The target is tetratricopeptide repeat protein 12-like isoform X2 from Diaphorina citri.

Target sequence: MMYDFMRSVEIDAMRRFEERKARQDIADHFKANGNKAFQSGQYEAALVQYDKAIEQVRDSPVLYTNRALTLLHLQLYDPVLPDCDKALRLDEDNMKAHLYKARAMHNLGQREEAKEYIRELVEKYPTRRKLVENYTQAFEQE

Starting nanobody, numbered sequentially along the chain, as the target is: DVQLQESGGGLVQAGGSLRLSCAASGSTSRAYGMGWWRQAPGKEREFVARINNSGNTFLADSVKGRFTISIDSAENTLALQMNRLKPEDTAVYYCFAIVGGFYWGQGTQVTVSS

Co-folded model of the target and the binder:
Amino acid sequence: MMYDFMRSVEIDAMRRFEERKARQDIADHFKANGNKAFQSGQYEAALVQYDKAIEQVRDSPVLYTNRALTLLHLQLYDPVLPDCDKALRLDEDNMKAHLYKARAMHNLGQREEAKEYIRELVEKYPTRRKLVENYTQAFEQE
Amino acid sequence: DVQLQESGGGLVQAGGSLRLSCAASGSTSRAYGMGWWRQAPGKEREFVARINNSGNTFLADSVKGRFTISIDSAENTLALQMNRLKPEDTAVYYCFAIVGGFYWGQGTQVTVSS
Repeated sequence: MMYDFMRSVEIDAMRRFEERKARQDIADHFKANGNKAFQSGQYEAALVQYDKAIEQVRDSPVLYTNRALTLLHLQLYDPVLPDCDKALRLDEDNMKAHLYKARAMHNLGQREEAKEYIRELVEKYPTRRKLVENYTQAFEQE
Repeated sequence: DVQLQESGGGLVQAGGSLRLSCAASGSTSRAYGMGWWRQAPGKEREFVARINNSGNTFLADSVKGRFTISIDSAENTLALQMNRLKPEDTAVYYCFAIVGGFYWGQGTQVTVSS
């Protein structure tokens, strides 16, 4: 009885591991296709591939920041915010997510909110000040 | 979820015109962008045109000046006006919507004869 229970727990653990690995492998395939499309400037195609990757794996900050950046290139700013927020729930120190969020806020007409967000970023991450300031300067013309 | 249904495809002679429509149902009132892709026989799918919820339009270089994309917000209906059609425009045309993910229609065939 004890041995049967422990073996059942071990079999279930192995099954969940193999299922997770399979989803991760599928997500990696779509992510690679998305990266290729993105590098070619085919942002609509990249978006489709990253969406498929996220359907398989929902806890990867990189997939959400990749989709957010793709949406920025497509000038689709509204959906950038929830993608960045998801990435930040997974990794609160994700600088790409912070910067993409500020850029989307700026382009949505939330200019003062974006400026305050950037100011708070510099205060919280003083060693990243040059990165934040350079990125902000690049998108302020948008 | 979002459901998209294309219409208006058919056979047309080169130089002619067609107007495609895409009827949307479900949560499309929250769409951030809508548009059209196409897939020619033996080729990969390619982007044709999109419009965002601010009314800005983006067209592929191969169709600029010939195609116009528009949305009827009262009917929640997407349209693609295709003028000066060429045999190279022969493809299945797919409507798409960006809501929180990417949604596709079933496609409508456009055939341009020489």

The structures here are computed, and every outcome is a predicted change in binding rather than a measured one.

What happens if the binder's F58, in CDR2, gains a hydroxyl group through F58->Y? The mutant is disfavored by the calculation. Neither it nor the starting design can be placed reliably on the target, so no contact explains the difference. The starting design remains the template, the best design so far and the one on which the next substitution is made.

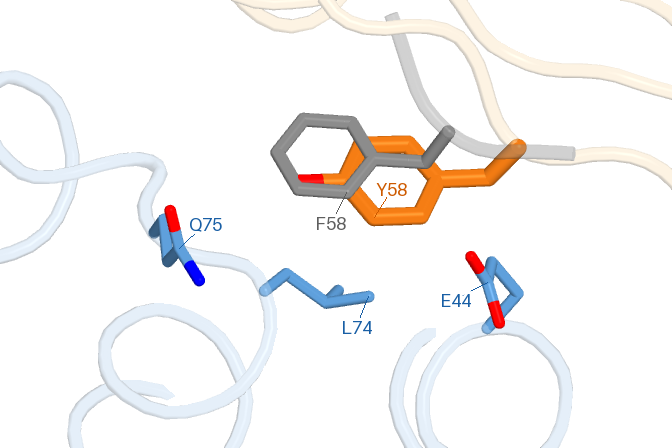
F58->Y near the target's E44, L74 and Q75, with the old side chain in gray, the new one in orange and target residues in blue. Each close-up shows one of several predicted models, with close polar atoms joined by dashes; the description keeps to bonds found in a majority of the models.

Would a small polar side chain do better there, as in F58->N? This is also predicted to be harmful. An amide replaces the aromatic ring, but the pose is still too uncertain to say what the ring was doing.

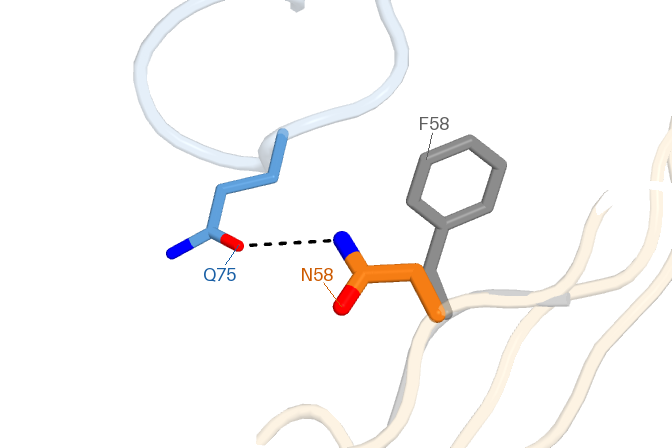
F58->N near the target's Q75, with the old binder laid onto the new pose.

How does the same exchange fare in CDR3, with F102->N? It is expected to hurt. The binder gives up a large nonpolar surface, though without a dependable pose before or after, the cost cannot be traced to any target residue.

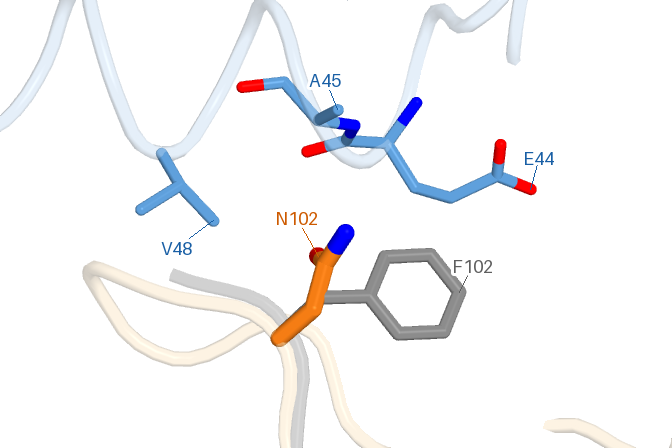
F102->N near the target's E44, A45 and V48, with the old binder laid onto the new pose.

What about trading a positive charge in CDR2 for a ring, with R50->F? The calculation disfavors it. Phenylalanine cannot form the salt bridges and hydrogen bonds open to arginine, but the placement remains unsettled, and we cannot tell whether that is the cause.

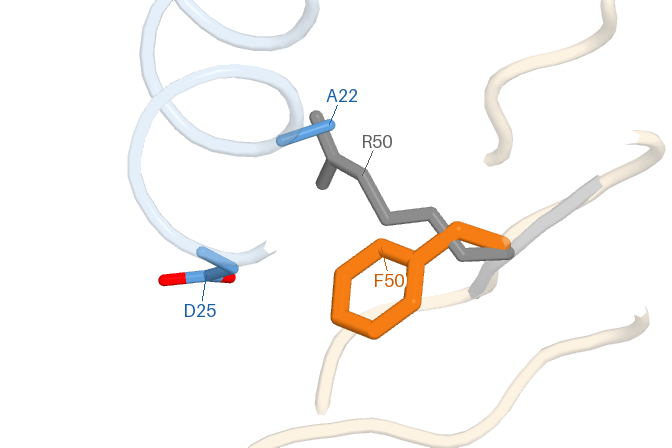
R50->F near the target's A22 and D25, with the old binder laid onto the new pose.

Does CDR1 welcome a negative charge, by way of Y32->E? The substitution is predicted to be harmful. Again there are no trustworthy contacts to compare, and the template is still the starting design.

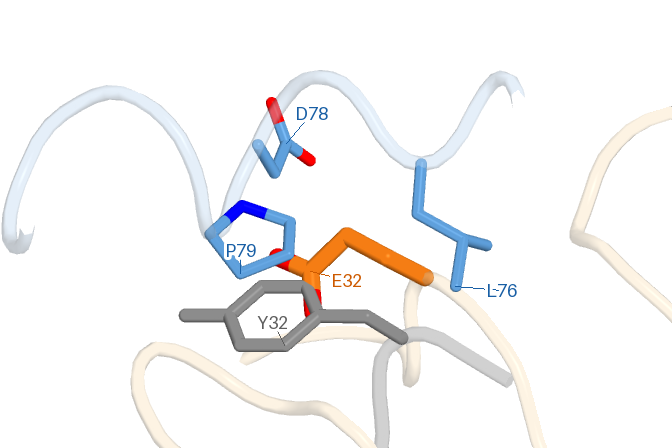
Y32->E near the target's L76, D78 and P79.

What if a CDR3 glycine acquires a side chain, with G100->N? This is expected to help, and the mutant becomes the template. The binder now settles into a credible pose, yet N100 itself makes no consistent contact with the target. Glycine allows unusual backbone freedom, so replacing it may steady the loop, although the contacts cannot confirm this.

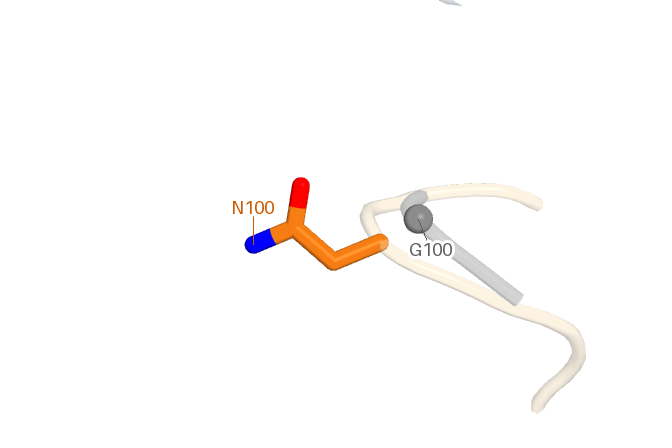
G100->N, with no target residue close enough to be drawn.

Can a CDR1 glycine be treated similarly, with G33->Q? The calculation strongly disfavors this mutant. In the template G33 just grazes the target's L76, and with glutamine the pose becomes unreliable. A plausible reading is that the backbone lies too near the target to leave room for a long side chain.

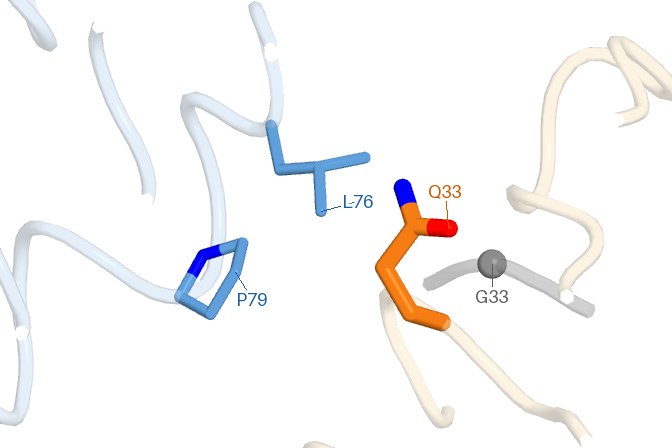
G33->Q near the target's L76 and P79.

What would a positive charge do next door, with Y32->K? It is predicted to be very harmful. The template's Y32 rests against the target's D78 and P79, whereas the lysine mutant has no clear placement. Lysine might seem a natural partner for aspartate, but both charges have now fared poorly here, which suggests that the flat ring matters more than charge pairing.

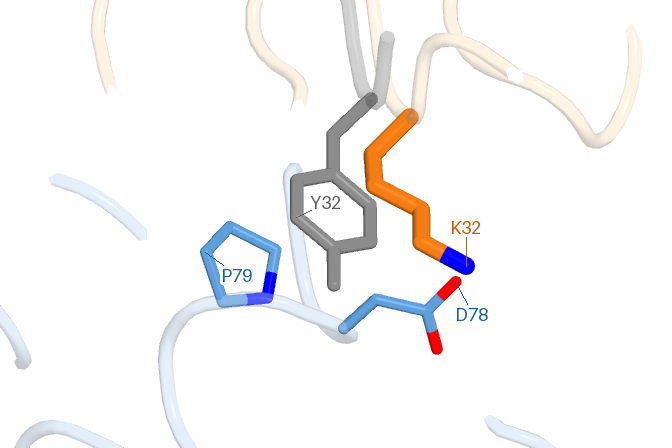
Y32->K near the target's D78 and P79.

And a positive charge in CDR3, through G101->R? This one is favored by the calculation and is carried forward. G101 only brushed the target's D51, while arginine reaches lightly to both D51 and E55. No salt bridge forms, but a positive side chain probably suits this acidic stretch of helix. Elsewhere, the binder's N52 gains a hydrogen bond to the backbone of target L74, and its N53 loses one to target D78, so the benefit may not be purely local.

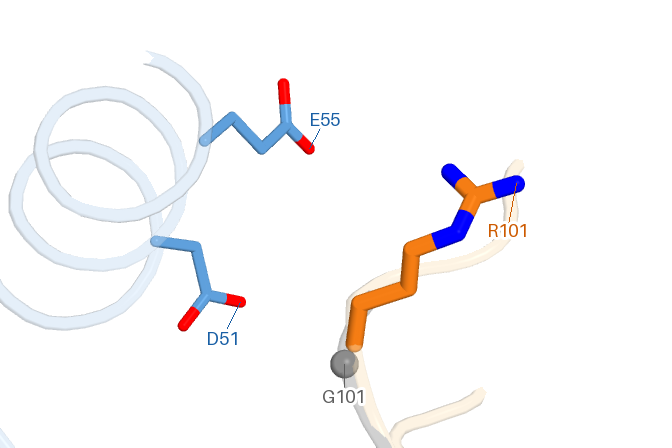
G101->R near the target's D51 and E55.

Can the binder do without a side chain at position 58, as in F58->G? The loss is expected to hurt badly. In the current template F58 lies against the target's Q75, and without it the pose is no longer dependable. Since tyrosine and asparagine were also disfavored, albeit in the starting design, the site seems to prefer a plain nonpolar ring.

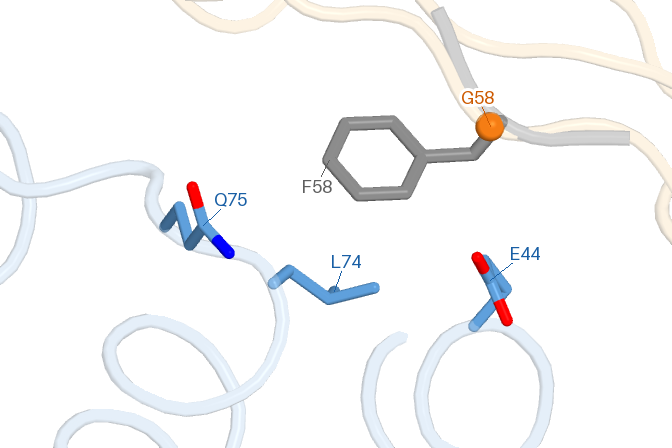
F58->G near the target's E44, L74 and Q75.

What comes of trimming a CDR3 side chain with I98->A? The mutant is heavily disfavored. I98 makes only glancing contact with the target's L47 and L76, yet with alanine the binder cannot be placed with any certainty. Even loosely fitted nonpolar bulk may matter beside these leucines, or the isoleucine may support the shape of its loop.

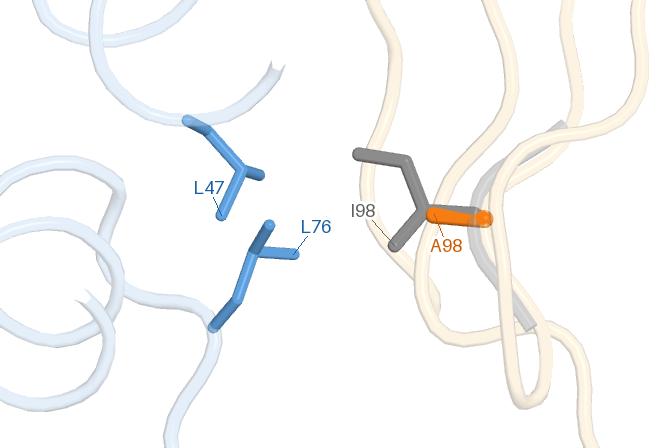
I98->A near the target's L47 and L76, with the mutant laid onto the earlier design's pose.

Would CDR2 benefit from a nonpolar residue of similar size, with N52->L? The prediction is that this does considerable harm. N52 hydrogen bonds to the backbone of the target's L74 and Q75 and sits against L76, and the leucine mutant loses that defined pose. Leucine could in principle nestle against L76, but its side chain cannot hydrogen bond, which is the likely problem.

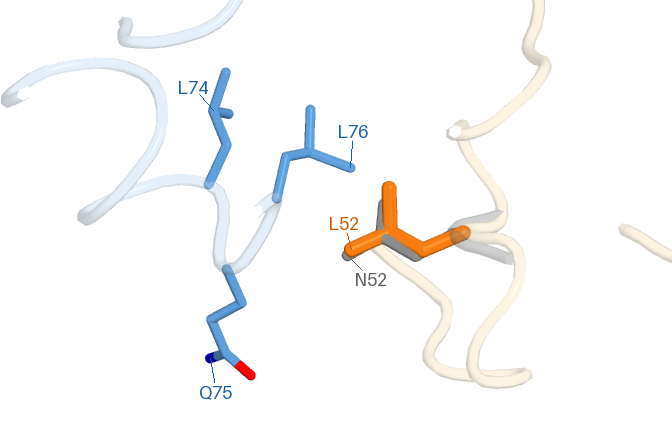
N52->L near the target's L74, Q75 and L76, with the mutant laid onto the earlier design's pose.

Is it safe to shorten the neighboring residue while keeping it polar, with N53->S? This is expected to hurt. N53 makes slight contact with the target's D78, and serine has no lasting contact at all. The binder's N52 also loses its hydrogen bonds to the backbone of target L74 and Q75, so N53 may help hold this part of CDR2 in place.

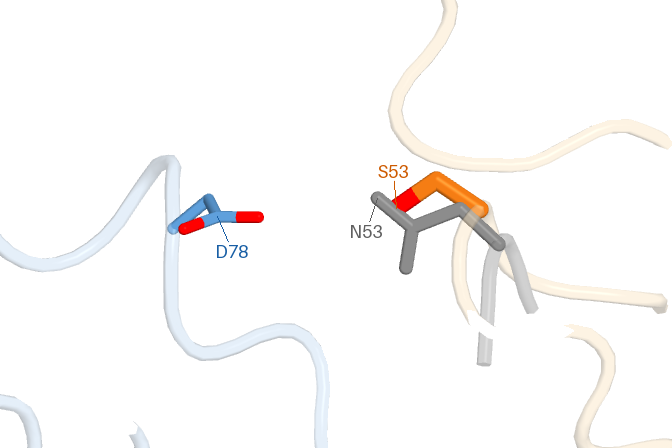
N53->S near the target's D78.

Might a flexible side chain work at position 52, with N52->M? The calculation comes down firmly against it. As with leucine, the well-defined pose disappears, and with it the evidence of any grip on the target's L74, Q75 and L76. Branched and unbranched nonpolar residues fare alike, strengthening the inference that the amide's hydrogen bonds are what count.

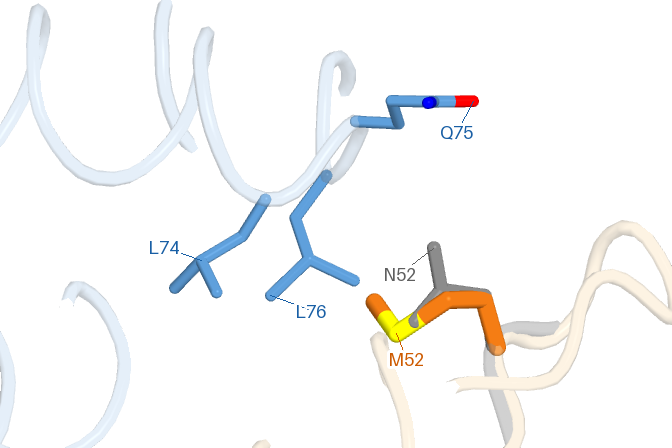
N52->M near the target's L74, Q75 and L76, with the mutant laid onto the earlier design's pose.

What about a neutral polar residue in CDR1, with Y32->N? It too is predicted to be very harmful. Tyrosine's contact with the target's D78 and P79 gives way to an uncertain placement. Because asparagine is uncharged, unwanted charge cannot explain every setback at this position, and the missing ring is the common factor.

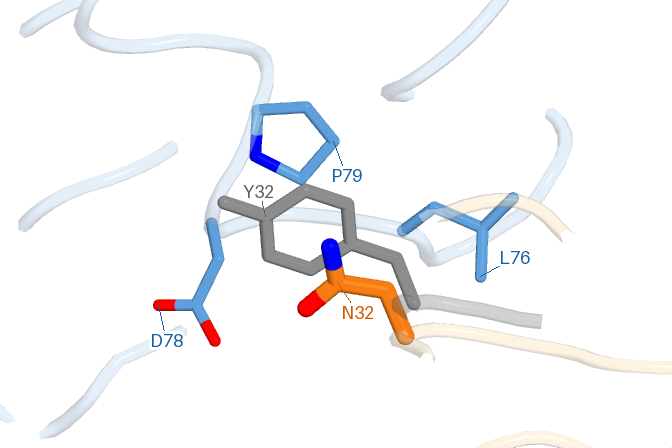
Y32->N near the target's L76, D78 and P79.

How does a longer side chain in CDR2 fare, with N56->K? The substitution is predicted to be helpful and joins the template. N56 only skimmed the target's Q75, whereas lysine lies along it and donates a hydrogen bond. The extra reach probably lets the carbon chain and the terminal amino group both engage the glutamine.

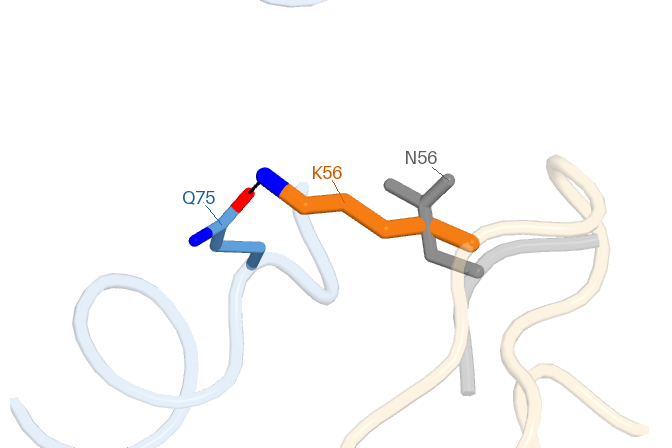
N56->K near the target's Q75.

What if position 32 loses only its hydroxyl, with Y32->F? This is predicted to be harmless but no real help, so the template keeps tyrosine. Phenylalanine rests against the target's D78 and P79 just as tyrosine does. Set beside the glutamate, lysine and asparagine mutants, this points to the ring as the useful part, consistent with the way aromatic faces often stack on proline.

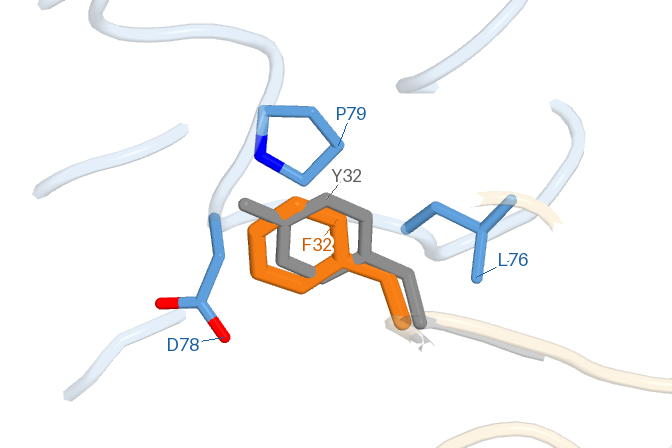
Y32->F near the target's L76, D78 and P79.

What does a larger side chain do at position 98, with I98->F? The calculation favors it strongly, and it is carried forward. In the template I98 leans on the target's L47, while phenylalanine keeps that contact and extends to R67, L71 and P79. The ring appears to fill a largely nonpolar space that isoleucine only partly occupies, which also fits the poor showing of alanine.

The surrounding interface adjusts as well. The binder's R101 now forms a salt bridge with target E55, and the backbone of its F102 hydrogen bonds to target D51. In CDR2, R50 shifts its nonpolar contact from target L74 to L76, N52 gives up its hydrogen bond to the L74 backbone, and K56 no longer lies along Q75, though it keeps its hydrogen bond.

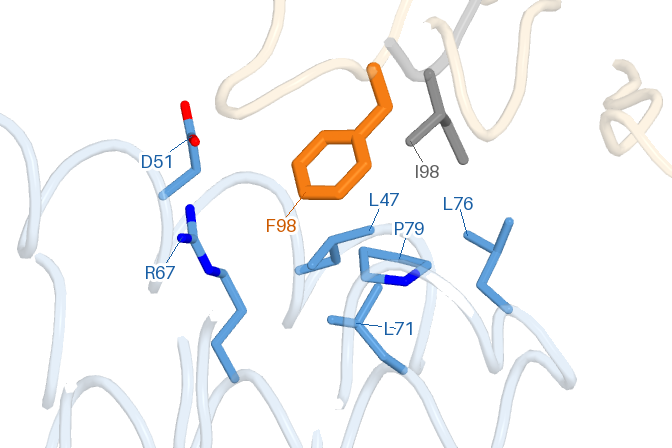
I98->F near the target's L47, D51, R67, L71, L76 and P79.

The best design overall carries N56->K/I98->F/G100->N/G101->R. It has a confidently modelled interface and is strongly favored over the starting design.

Its sequence is: DVQLQESGGGLVQAGGSLRLSCAASGSTSRAYGMGWWRQAPGKEREFVARINNSGKTFLADSVKGRFTISIDSAENTLALQMNRLKPEDTAVYYCFAFVNRFYWGQGTQVTVSS

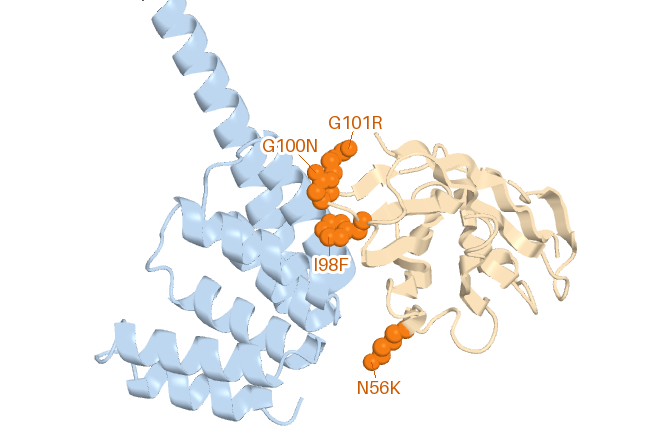
The whole final complex, with the target in pale blue, the binder in pale orange and the side chains that differ from the start as orange spheres.

What, then, does this target want from a binder? The predictions favor aromatic rings over its helical surface. The binder's F98 covers target L47, R67, L71 and P79, a tyrosine or phenylalanine at binder position 32 meets D78 and P79, and F102 lies on L47, V48 and D51. In the model, the framework residues W37, F47 and W104, none of them varied here, extend this cover across the target's E44, A45 and V48.

Around the rings, the predictions favor positive charges facing acidic residues, with the binder's R50 paired to target E44 and R101 to E55. The target's stretch from L74 to D78 calls mainly for hydrogen-bonding partners: R50 for the L74 backbone, N52 for the Q75 backbone, K56 for Q75 and N53 for D78, with the binder's F58 resting against Q75. Asparagine is preferred to glycine at binder position 100, perhaps for its effect on the loop.

The changes to avoid, according to the calculation, are removing the ring at binder positions 32, 58 or 102, adding a hydroxyl to F58, shrinking position 98 or 53, replacing R50 or N52 with a nonpolar residue, and putting a long side chain in place of G33.